# A helical minibinder against an Escherichia coli helix-turn-helix domain-containing protein

Target sequence: PMTSLKTSIKTITYLSDIGCLEIQGASLASKKGFLPLLLGGMLSVAGRVRHIICTDFSRQWKLRDVSSRLYMSESQLKKKLKEEGCSFTGVLLDVRMGYARRLLQARLPVNRVAAQCGYVSTSYFICVFRECFGVTPHRMLALQEHGQHKSEC

Starting binder, 63 residues: SSPMEQGLEEMREMLEEYKKKDPNNKLVDKAMKMLSDVMKNGYSPEPFIDLKNAFVAVMEQFQ

Modelled complex:
């Protein structure tokens, strides 16, 4: 499911970032370049797309908006993403759903979560969210509030 | 200096080398301008991400 794929992509990104941080410490001592560490997370085109989307989660990102910021044609961007086993629509969905979950954990109302993730229709957002996580946003909020009652029964 | 500042300085050095190789390259000029703006105005996420993407695009042109 989408959650499993998102977790895998996020885990790979984090492991790359952690490795860069450890090298960064050694680089300060060994005079290795800091530029590769600065560019960590940009080794893949999908990673570059994610970073752009993360600058404004609510924006109605279109392929042209992202491709122009990457100095590629739309065709080049589609091709490179396909080579990485991804699509623009898939990457956008993954980023938006990850952000949605964080906003729900912060207890934002579902309609505001939808809007902040770039969905014009809250109803459509709820459908997409359920497809991704197996539960509605309202149920996920309810489960979080249930967890607040930590008393042993 | 911070790792961020050292990385930006290394980026500037590479852009200057690319400029020597292709003095009329508009993407190099654009990346150099973006770098100058980031260094002058301090770190903020969106301009910094835009700079990194422009720089990666430059590197790909010179491969």
């Amino acid at each position: 499911p989408m959650t499993s794929l998102k977790t895998s992509i996020k885990t790979i990104t984090y492991l790359s970032d952690i490795g860069c941080l450890e090298i960064q410490g050694a680089s300060l001592a060994s005079k290795k370049g800091f530029l590769p560490l600065l560019l960590g997370g940009m080794l893949s085109v999908a990673g570059r797309v994610r970073h752009i989307i993360c600058t404004d989660f609510s924006r109605q990102w279109k392929l042209r908006d992202v491709s122009s910021r990457l100095y590629m044609s739309e065709s080049q961007l589609k091709k490179k993403l396909k080579e990485e086993g991804c699509s623009f629509t898939g990457v956008l969905l993954d980023v938006r759903m990850g952000y949605a979950r964080r906003l729900l954990q912060a207890r934002l109302p579902v309609n505001r979560v939808a809007a902040q993730c770039g969905y014009v229709s809250t109803s459509y957002f709820i459908c997409v969210f359920r497809e991704c996580f197996g539960v509605t946003p309202h149920r996920m909020l309810a489960l979080q509030e249930h967890g607040q009652h930590k008393s042993e029964c | 200096s911070s790792p961020m500042e050292q990385g930006l300085e290394e980026m500037r050095e590479m852009l200057e080398e690319y400029k020597k190789k292709d003095p009329n390259n508009k993407l190099v000029d654009k990346a150099m301008k973006m770098l100058s703006d980031v260094m002058k105005n301090g770190y903020s996420p969106e301009p910094f991400i835009d700079l990194k993407n422009a720089f990666v695009a430059v590197m790909e042109q010179f491969q």

## The site

The target offers a hydrophobic patch of Phe34, Leu35, Leu38 and Leu39, and a more mixed surface that includes Arg48, His51, Thr55, Arg69, Leu70 and Tyr71. In the starting binder, helix 1 lies against the patch, helix 2 reaches target Tyr71, and helix 3 spans both regions.

All structures and binding effects here are computed, and none has been tested by experiment. Each candidate makes one or two changes to the reference, the best binder so far, and is compared with it. The starting binder is the first reference.

## Helices 2 and 3

Applied to the reference, p.Lys30Arg with p.Lys52Leu is predicted to be roughly binding-neutral. Binder Arg30 keeps the lysine's packing on target Tyr71 and adds a hydrogen bond. Leu52 meets target Met42 but gives up contact with Leu38 and Leu39, including a hydrogen bond to the Leu38 backbone. The pose shifts: binder Asn53 gains a hydrogen bond to target Arg48, and binder Glu10 stops packing on target Phe34. Gains and losses may cancel, and the reference stays.

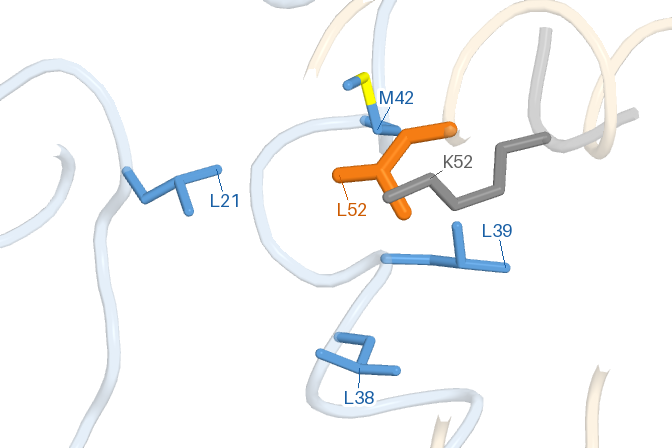
The p.Lys52Leu change beside target Leu38, Leu39 and Met42, with the old side chain gray, the new one orange and target residues blue. Each close-up shows one of several predicted models, with close polar atoms joined by dashes; the text counts only contacts that most of the models share.

With p.Ala57Met, binding to the target drops, per model. Binder Ala57 on helix 3 sits against target Tyr71, and a long methionine may not fit so close to the ring. The candidate has no reliable pose, so crowding is only an inference.

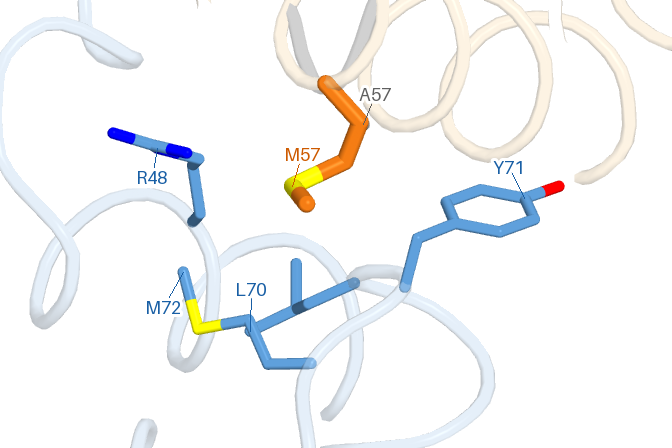
The p.Ala57Met variant laid onto the reference pose, near target Arg48, Leu70 and Tyr71.

As far as binding goes, p.Met34Leu is predicted to be detrimental. Binder Met34 on helix 2 only grazes target Tyr71, and the leucine version cannot be placed with confidence. So faint a contact does not explain the loss.

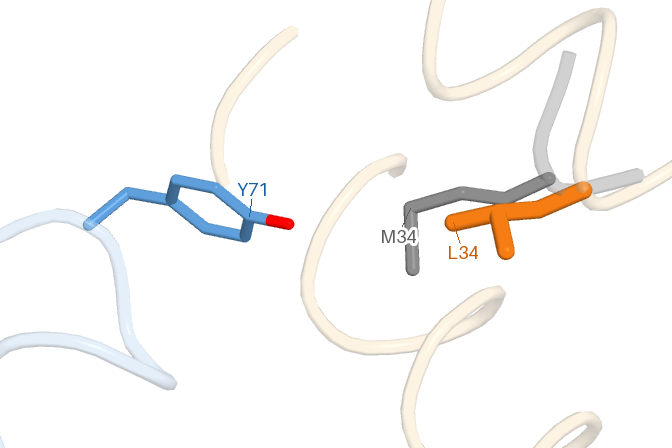
The p.Met34Leu change with target Tyr71.

Under p.Glu46Lys and p.Ile49Thr, the interface is expected to become weaker. On helix 3, binder Glu46 packs on target Thr55 and forms a salt bridge with Arg69, while binder Ile49 rests on target His51 and Thr55. Charge reversal or lost hydrophobic surface could each be costly, but the pose is uncertain and the effects cannot be separated.

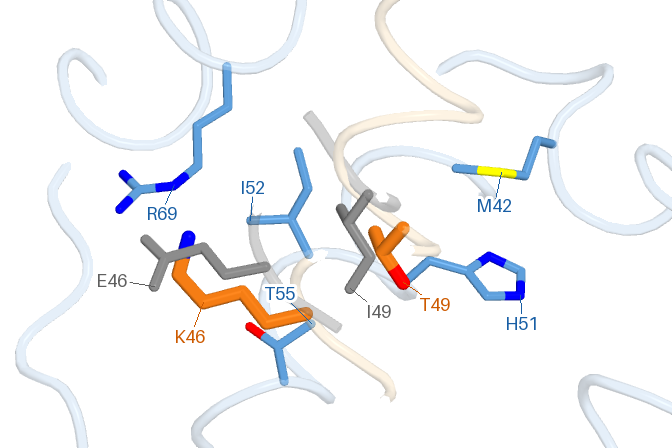
The p.Ile49Thr and p.Glu46Lys changes with target His51, Ile52, Thr55 and Arg69.

In the p.Leu27Phe and p.Asn53Tyr variant, the binder's modelled hold on the target is weaker. Binder Leu27 on helix 2 touches target Tyr71, and binder Asn53 on helix 3 touches the neighboring Leu70. Two new rings may be too bulky here, though no dependable pose shows whether either clashes.

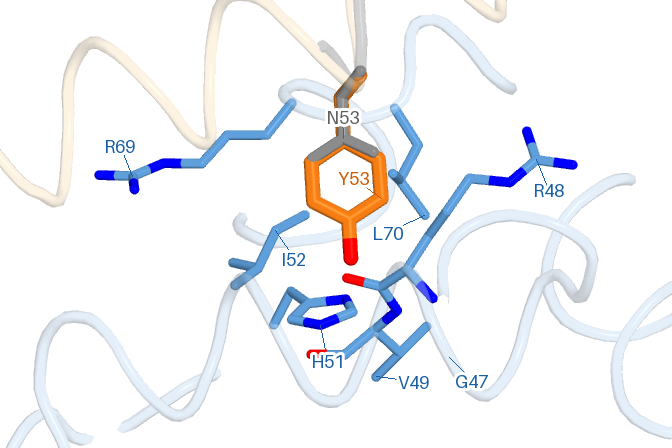
The p.Asn53Tyr change laid onto the reference pose, near target Arg48, Ile52 and Leu70.

The next candidate is p.Phe55Leu, and it is predicted to be a looser binder than the reference. Binder Phe55 on helix 3 covers target Leu35 and Leu39. Leucine is also hydrophobic but smaller, and plausibly covers the pair less well; its actual placement is unresolved.

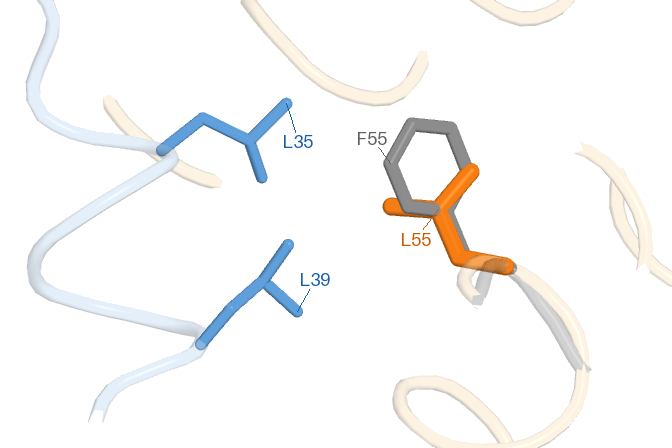
The p.Phe55Leu variant laid onto the reference pose, with target Leu35 and Leu39.

## Helix 1 and the hydrophobic patch

Applied to the reference, p.Glu10Met is computed to disfavor binding. Binder Glu10 packs on target Gly33 and Phe34 and hydrogen-bonds to the backbone of Phe34 and Leu35. A carboxylate suits exposed backbone amides where a loop enters a helix, and methionine is a poor substitute in that role. This is the likely cost, although the new pose is unreliable.

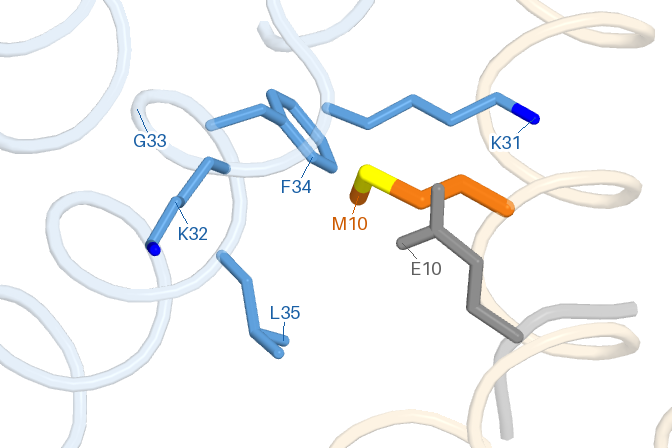
The p.Glu10Met change beside target Gly33, Phe34 and Leu35.

With p.Leu8Arg and p.Leu27Ala, predicted binding drops. Binder Leu8 lies on target Leu38, a poor partner for a charged group, and alanine has less reach than binder Leu27 toward target Tyr71. The model settles on no clear pose, and either change could contribute.

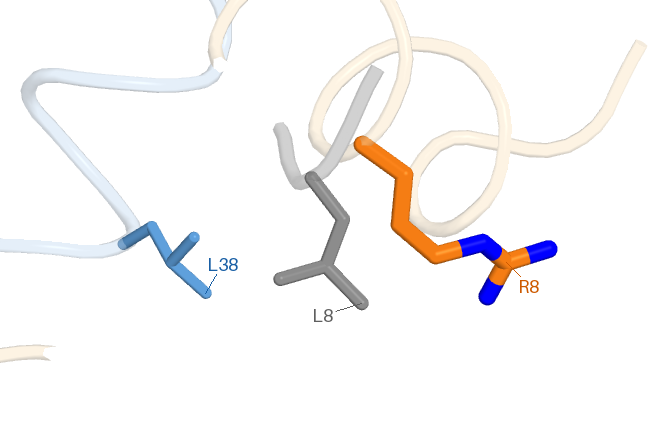
The p.Leu8Arg change laid onto the reference pose, with target Leu38.

## Helix 3 and its flank on helix 2

For modelled binding, p.Lys52Leu with p.Val56Thr is detrimental. Binder Lys52 contacts target Leu38 and Leu39, and binder Val56 packs on target Arg48; the new contacts are uncertain. Leu52 is tolerated alongside Arg30, so suspicion leans toward the polar threonine, though this pair cannot establish that.

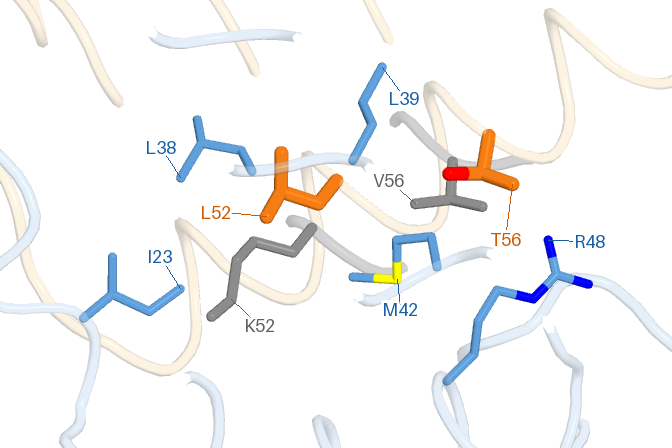
The p.Lys52Leu and p.Val56Thr changes with target Leu38, Leu39, Met42 and Arg48.

Under p.Ile49Val, the interface is predicted to become stronger. Binder Val49 retains the contacts with target His51 and Thr55 and adds target Ile52. Losing one carbon may let the helix seat more closely while keeping the position nonpolar, which the earlier threonine does not. This candidate becomes the reference.

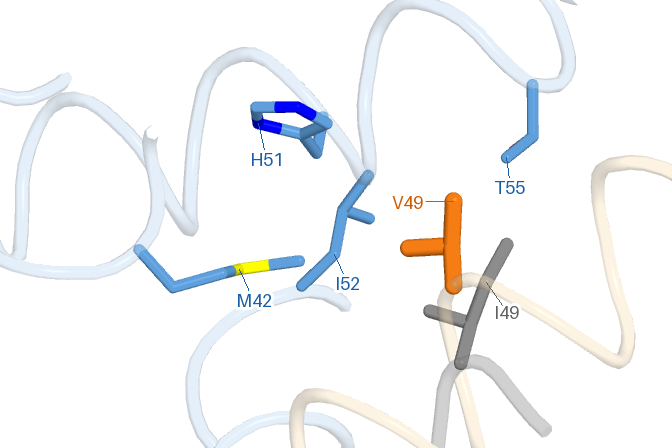
The p.Ile49Val change with target His51, Ile52 and Thr55.

In the p.Leu27Phe and p.Met59Phe variant, the predicted hold on the target is much weaker. Binder Leu27 packs on target Tyr71, while binder Met59 on helix 3 now only brushes target Leu39. No trustworthy pose emerges. Phe27 has appeared in two weaker candidates, but never alone, so its share is unknown.

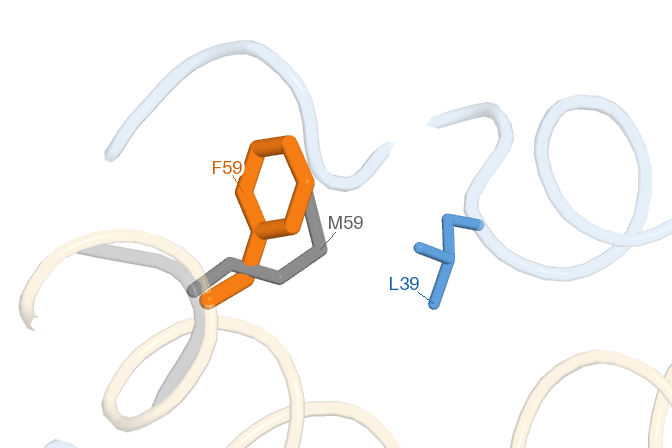
The p.Met59Phe change laid onto the reference pose, with target Leu39.

Next comes p.Glu46Lys with p.Ala57Trp, and the result is a far looser binder, per model. In this reference, binder Glu46 packs on target Thr55 without the salt bridge, and binder Ala57 still meets target Tyr71. Tryptophan, like methionine, may be too large at 57, but the pose is unresolved and the charge reversal may also matter.

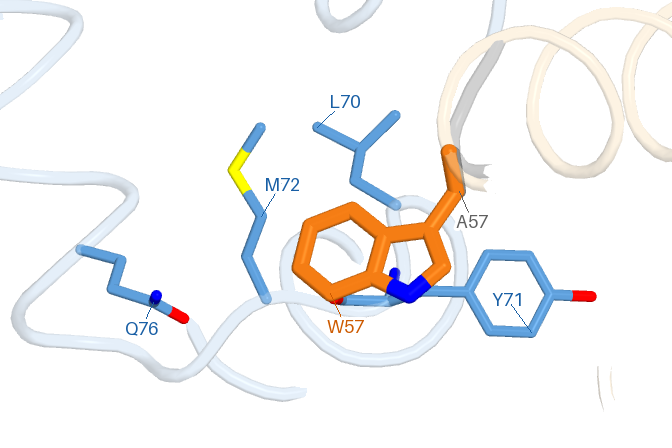
The p.Ala57Trp change laid onto the reference pose, near target Leu70, Tyr71 and Met72.

Applied to the reference, p.Asn53Val is predicted to favor binding. Binder Asn53 packs on target Arg48 and Leu70; valine keeps both and adds Ile52 and Tyr71. A compact hydrophobic group seems to suit these largely nonpolar surroundings, where the earlier tyrosine may be oversized. Binder Met14 loses contact with target Leu35, but the gain holds and Val53 joins Val49 in the reference.

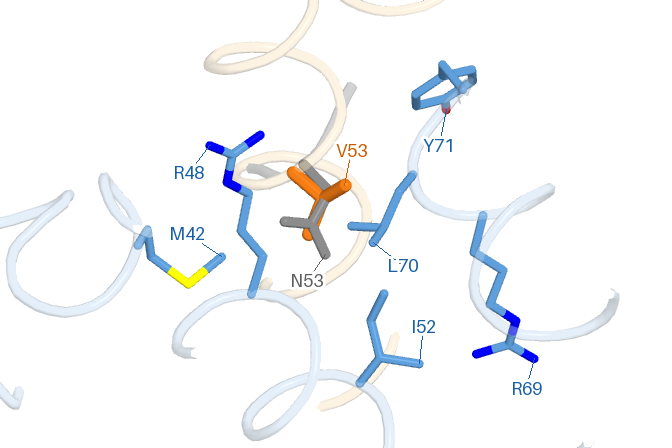
The p.Asn53Val change with target Arg48, Ile52, Leu70 and Tyr71.

With p.Leu27Ala alone, computed binding drops. Binder Leu27 packs on target Tyr71, whereas alanine makes no consistent contact with the target. This isolates a change seen earlier in a pair and suggests that leucine's reach to the ring matters.

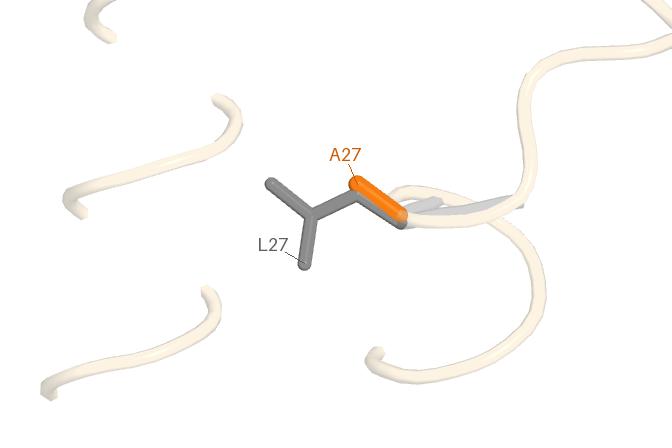
The p.Leu27Ala change, with the old binder laid onto the new pose and no target residue close enough to draw.

As far as binding goes, p.Leu27Gln with p.Glu60Lys is predicted to be highly detrimental. Binder Gln27 has no lasting target contact, and binder Lys30 and Ala54 also come away from target Tyr71. On helix 3, binder Lys60 replaces a salt bridge to target Arg48 with a nearby like charge. Both lost packing and repulsion probably contribute, in unknown proportions.

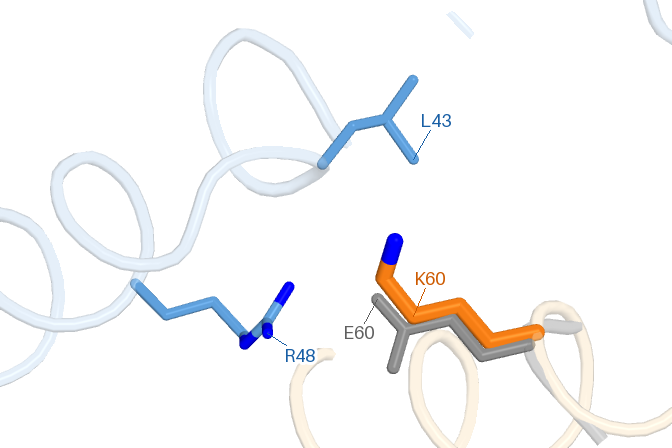
The p.Glu60Lys change near target Leu43 and Arg48, with the old binder laid onto the new pose.

## Helices 1 and 3 around the hydrophobic patch

Under p.Gln6Val, the interface is expected to be neither appreciably stronger nor weaker. Binder Val6 on helix 1 packs on target Phe34 as glutamine does, while binder Glu10 loses its packing on that ring. Extra hydrophobicity here brings no evident benefit, and the reference keeps Gln6.

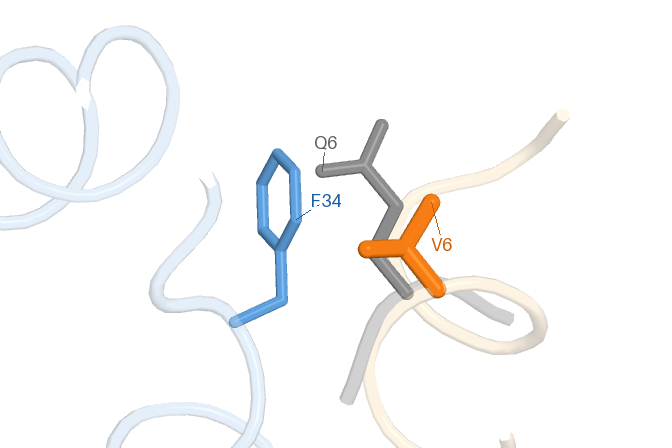
The p.Gln6Val change with target Phe34.

In the p.Leu8Val and p.Val56Ile variant, the binder's modelled hold is stronger. Binder Ile56 keeps valine's contacts with target Leu39 and Arg48 and extends to Met42. Binder Val8 largely withdraws from target Leu38, and binder Met14 picks up target Leu28 and Lys31. Fuller packing at 56 is a plausible cause, but so is a resettling of helix 1. Both changes enter the reference.

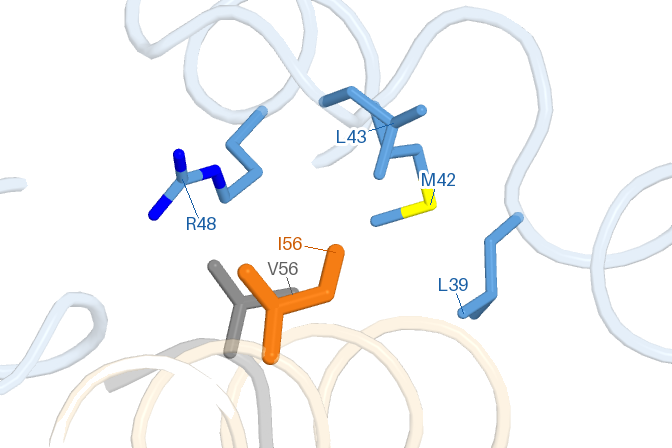
The p.Val56Ile change with target Leu39, Met42 and Arg48.

The change under evaluation is p.Lys52Ser, and the candidate is predicted to bind far more loosely than the reference. Binder Lys52 lies across target Leu38, Leu39 and Met42, while serine reaches only Met42. Helix 1 contacts change too: binder Met4 gains target Leu38, but binder Glu10 loses target Lys32 and binder Met14 loses target Leu28 and Lys31. Lysine's long carbon chain appears to serve as hydrophobic packing that serine cannot supply.

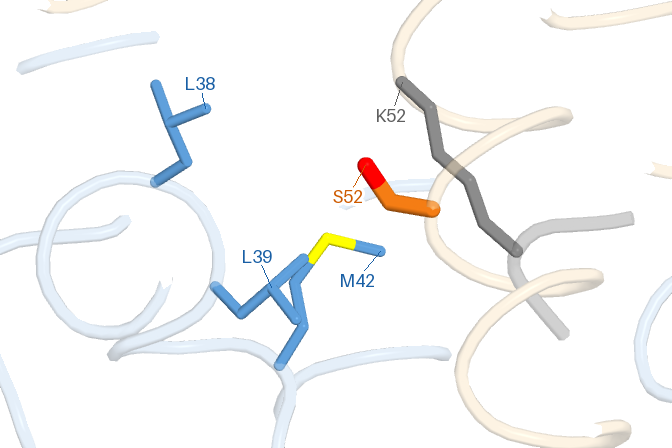
The p.Lys52Ser change with target Leu38, Leu39 and Met42.

Applied to the reference, p.Lys52Ile with p.Ile56Thr strongly disfavors binding, per model. Binder Lys52 and Ile56 share target Leu39 and Met42, and also reach Leu38 and Arg48 respectively. Shorter side chains at both positions, with a hydroxyl at 56, may leave this surface poorly covered. The pose is too uncertain to confirm that, and neither change is isolated.

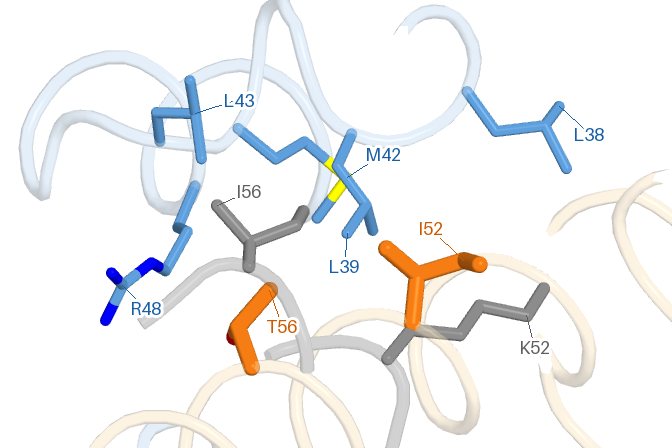
The p.Lys52Ile and p.Ile56Thr changes with target Leu38, Leu39, Met42 and Arg48.

## What the target wants from a binder

The best design carries p.Leu8Val, p.Ile49Val, p.Asn53Val and p.Val56Ile. It is predicted to bind far better than the starting binder, with a confidently modelled interface.

Final binder: SSPMEQGVEEMREMLEEYKKKDPNNKLVDKAMKMLSDVMKNGYSPEPFVDLKVAFIAVMEQFQ

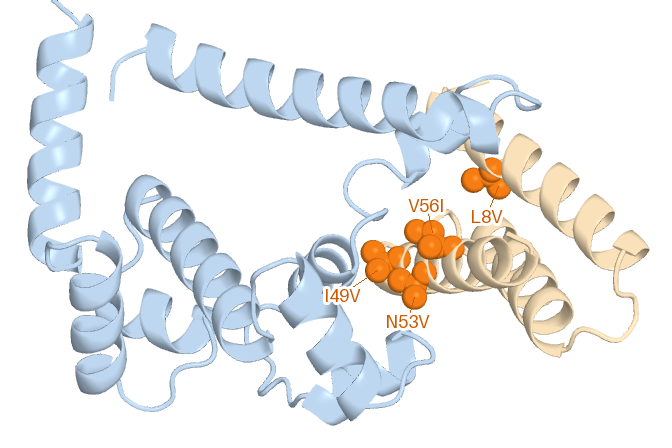
The final complex, with the target pale blue, the binder pale orange and side chains that differ from the start as orange spheres.

The predictions favor a closely fitted hydrophobic face on binder helix 3. Valines at 49 and 53 meet target Ile52, with the latter also reaching Leu70 and Tyr71. Binder Phe55 covers target Leu35 and Leu39, and binder Ile56, favored together with Val8, reaches target Leu39, Met42 and Arg48. Position 52 appears to need enough length to cover the patch, as lysine does; leucine is tolerated in one pairing, and serine is strongly disfavored.

Around target Tyr71, the predictions favor keeping binder Leu27 and Met34, and a small residue at 57. They also favor binder Glu10 for its hydrogen bonds to the target backbone, while position 6 accepts glutamine or valine. Binder Glu46 and Glu60 complement target Arg69 and Arg48 in the final model.

The single changes to avoid are those that shrink binder positions 27, 52 or 55 as tried here, enlarge 57, or put methionine at 10 or leucine at 34. Lysine at 46 or 60, arginine at 8, threonine at 49 or 56, and aromatic rings at 27, 53 or 59 appear only in pairs predicted to bind more weakly, so the case against each is less certain.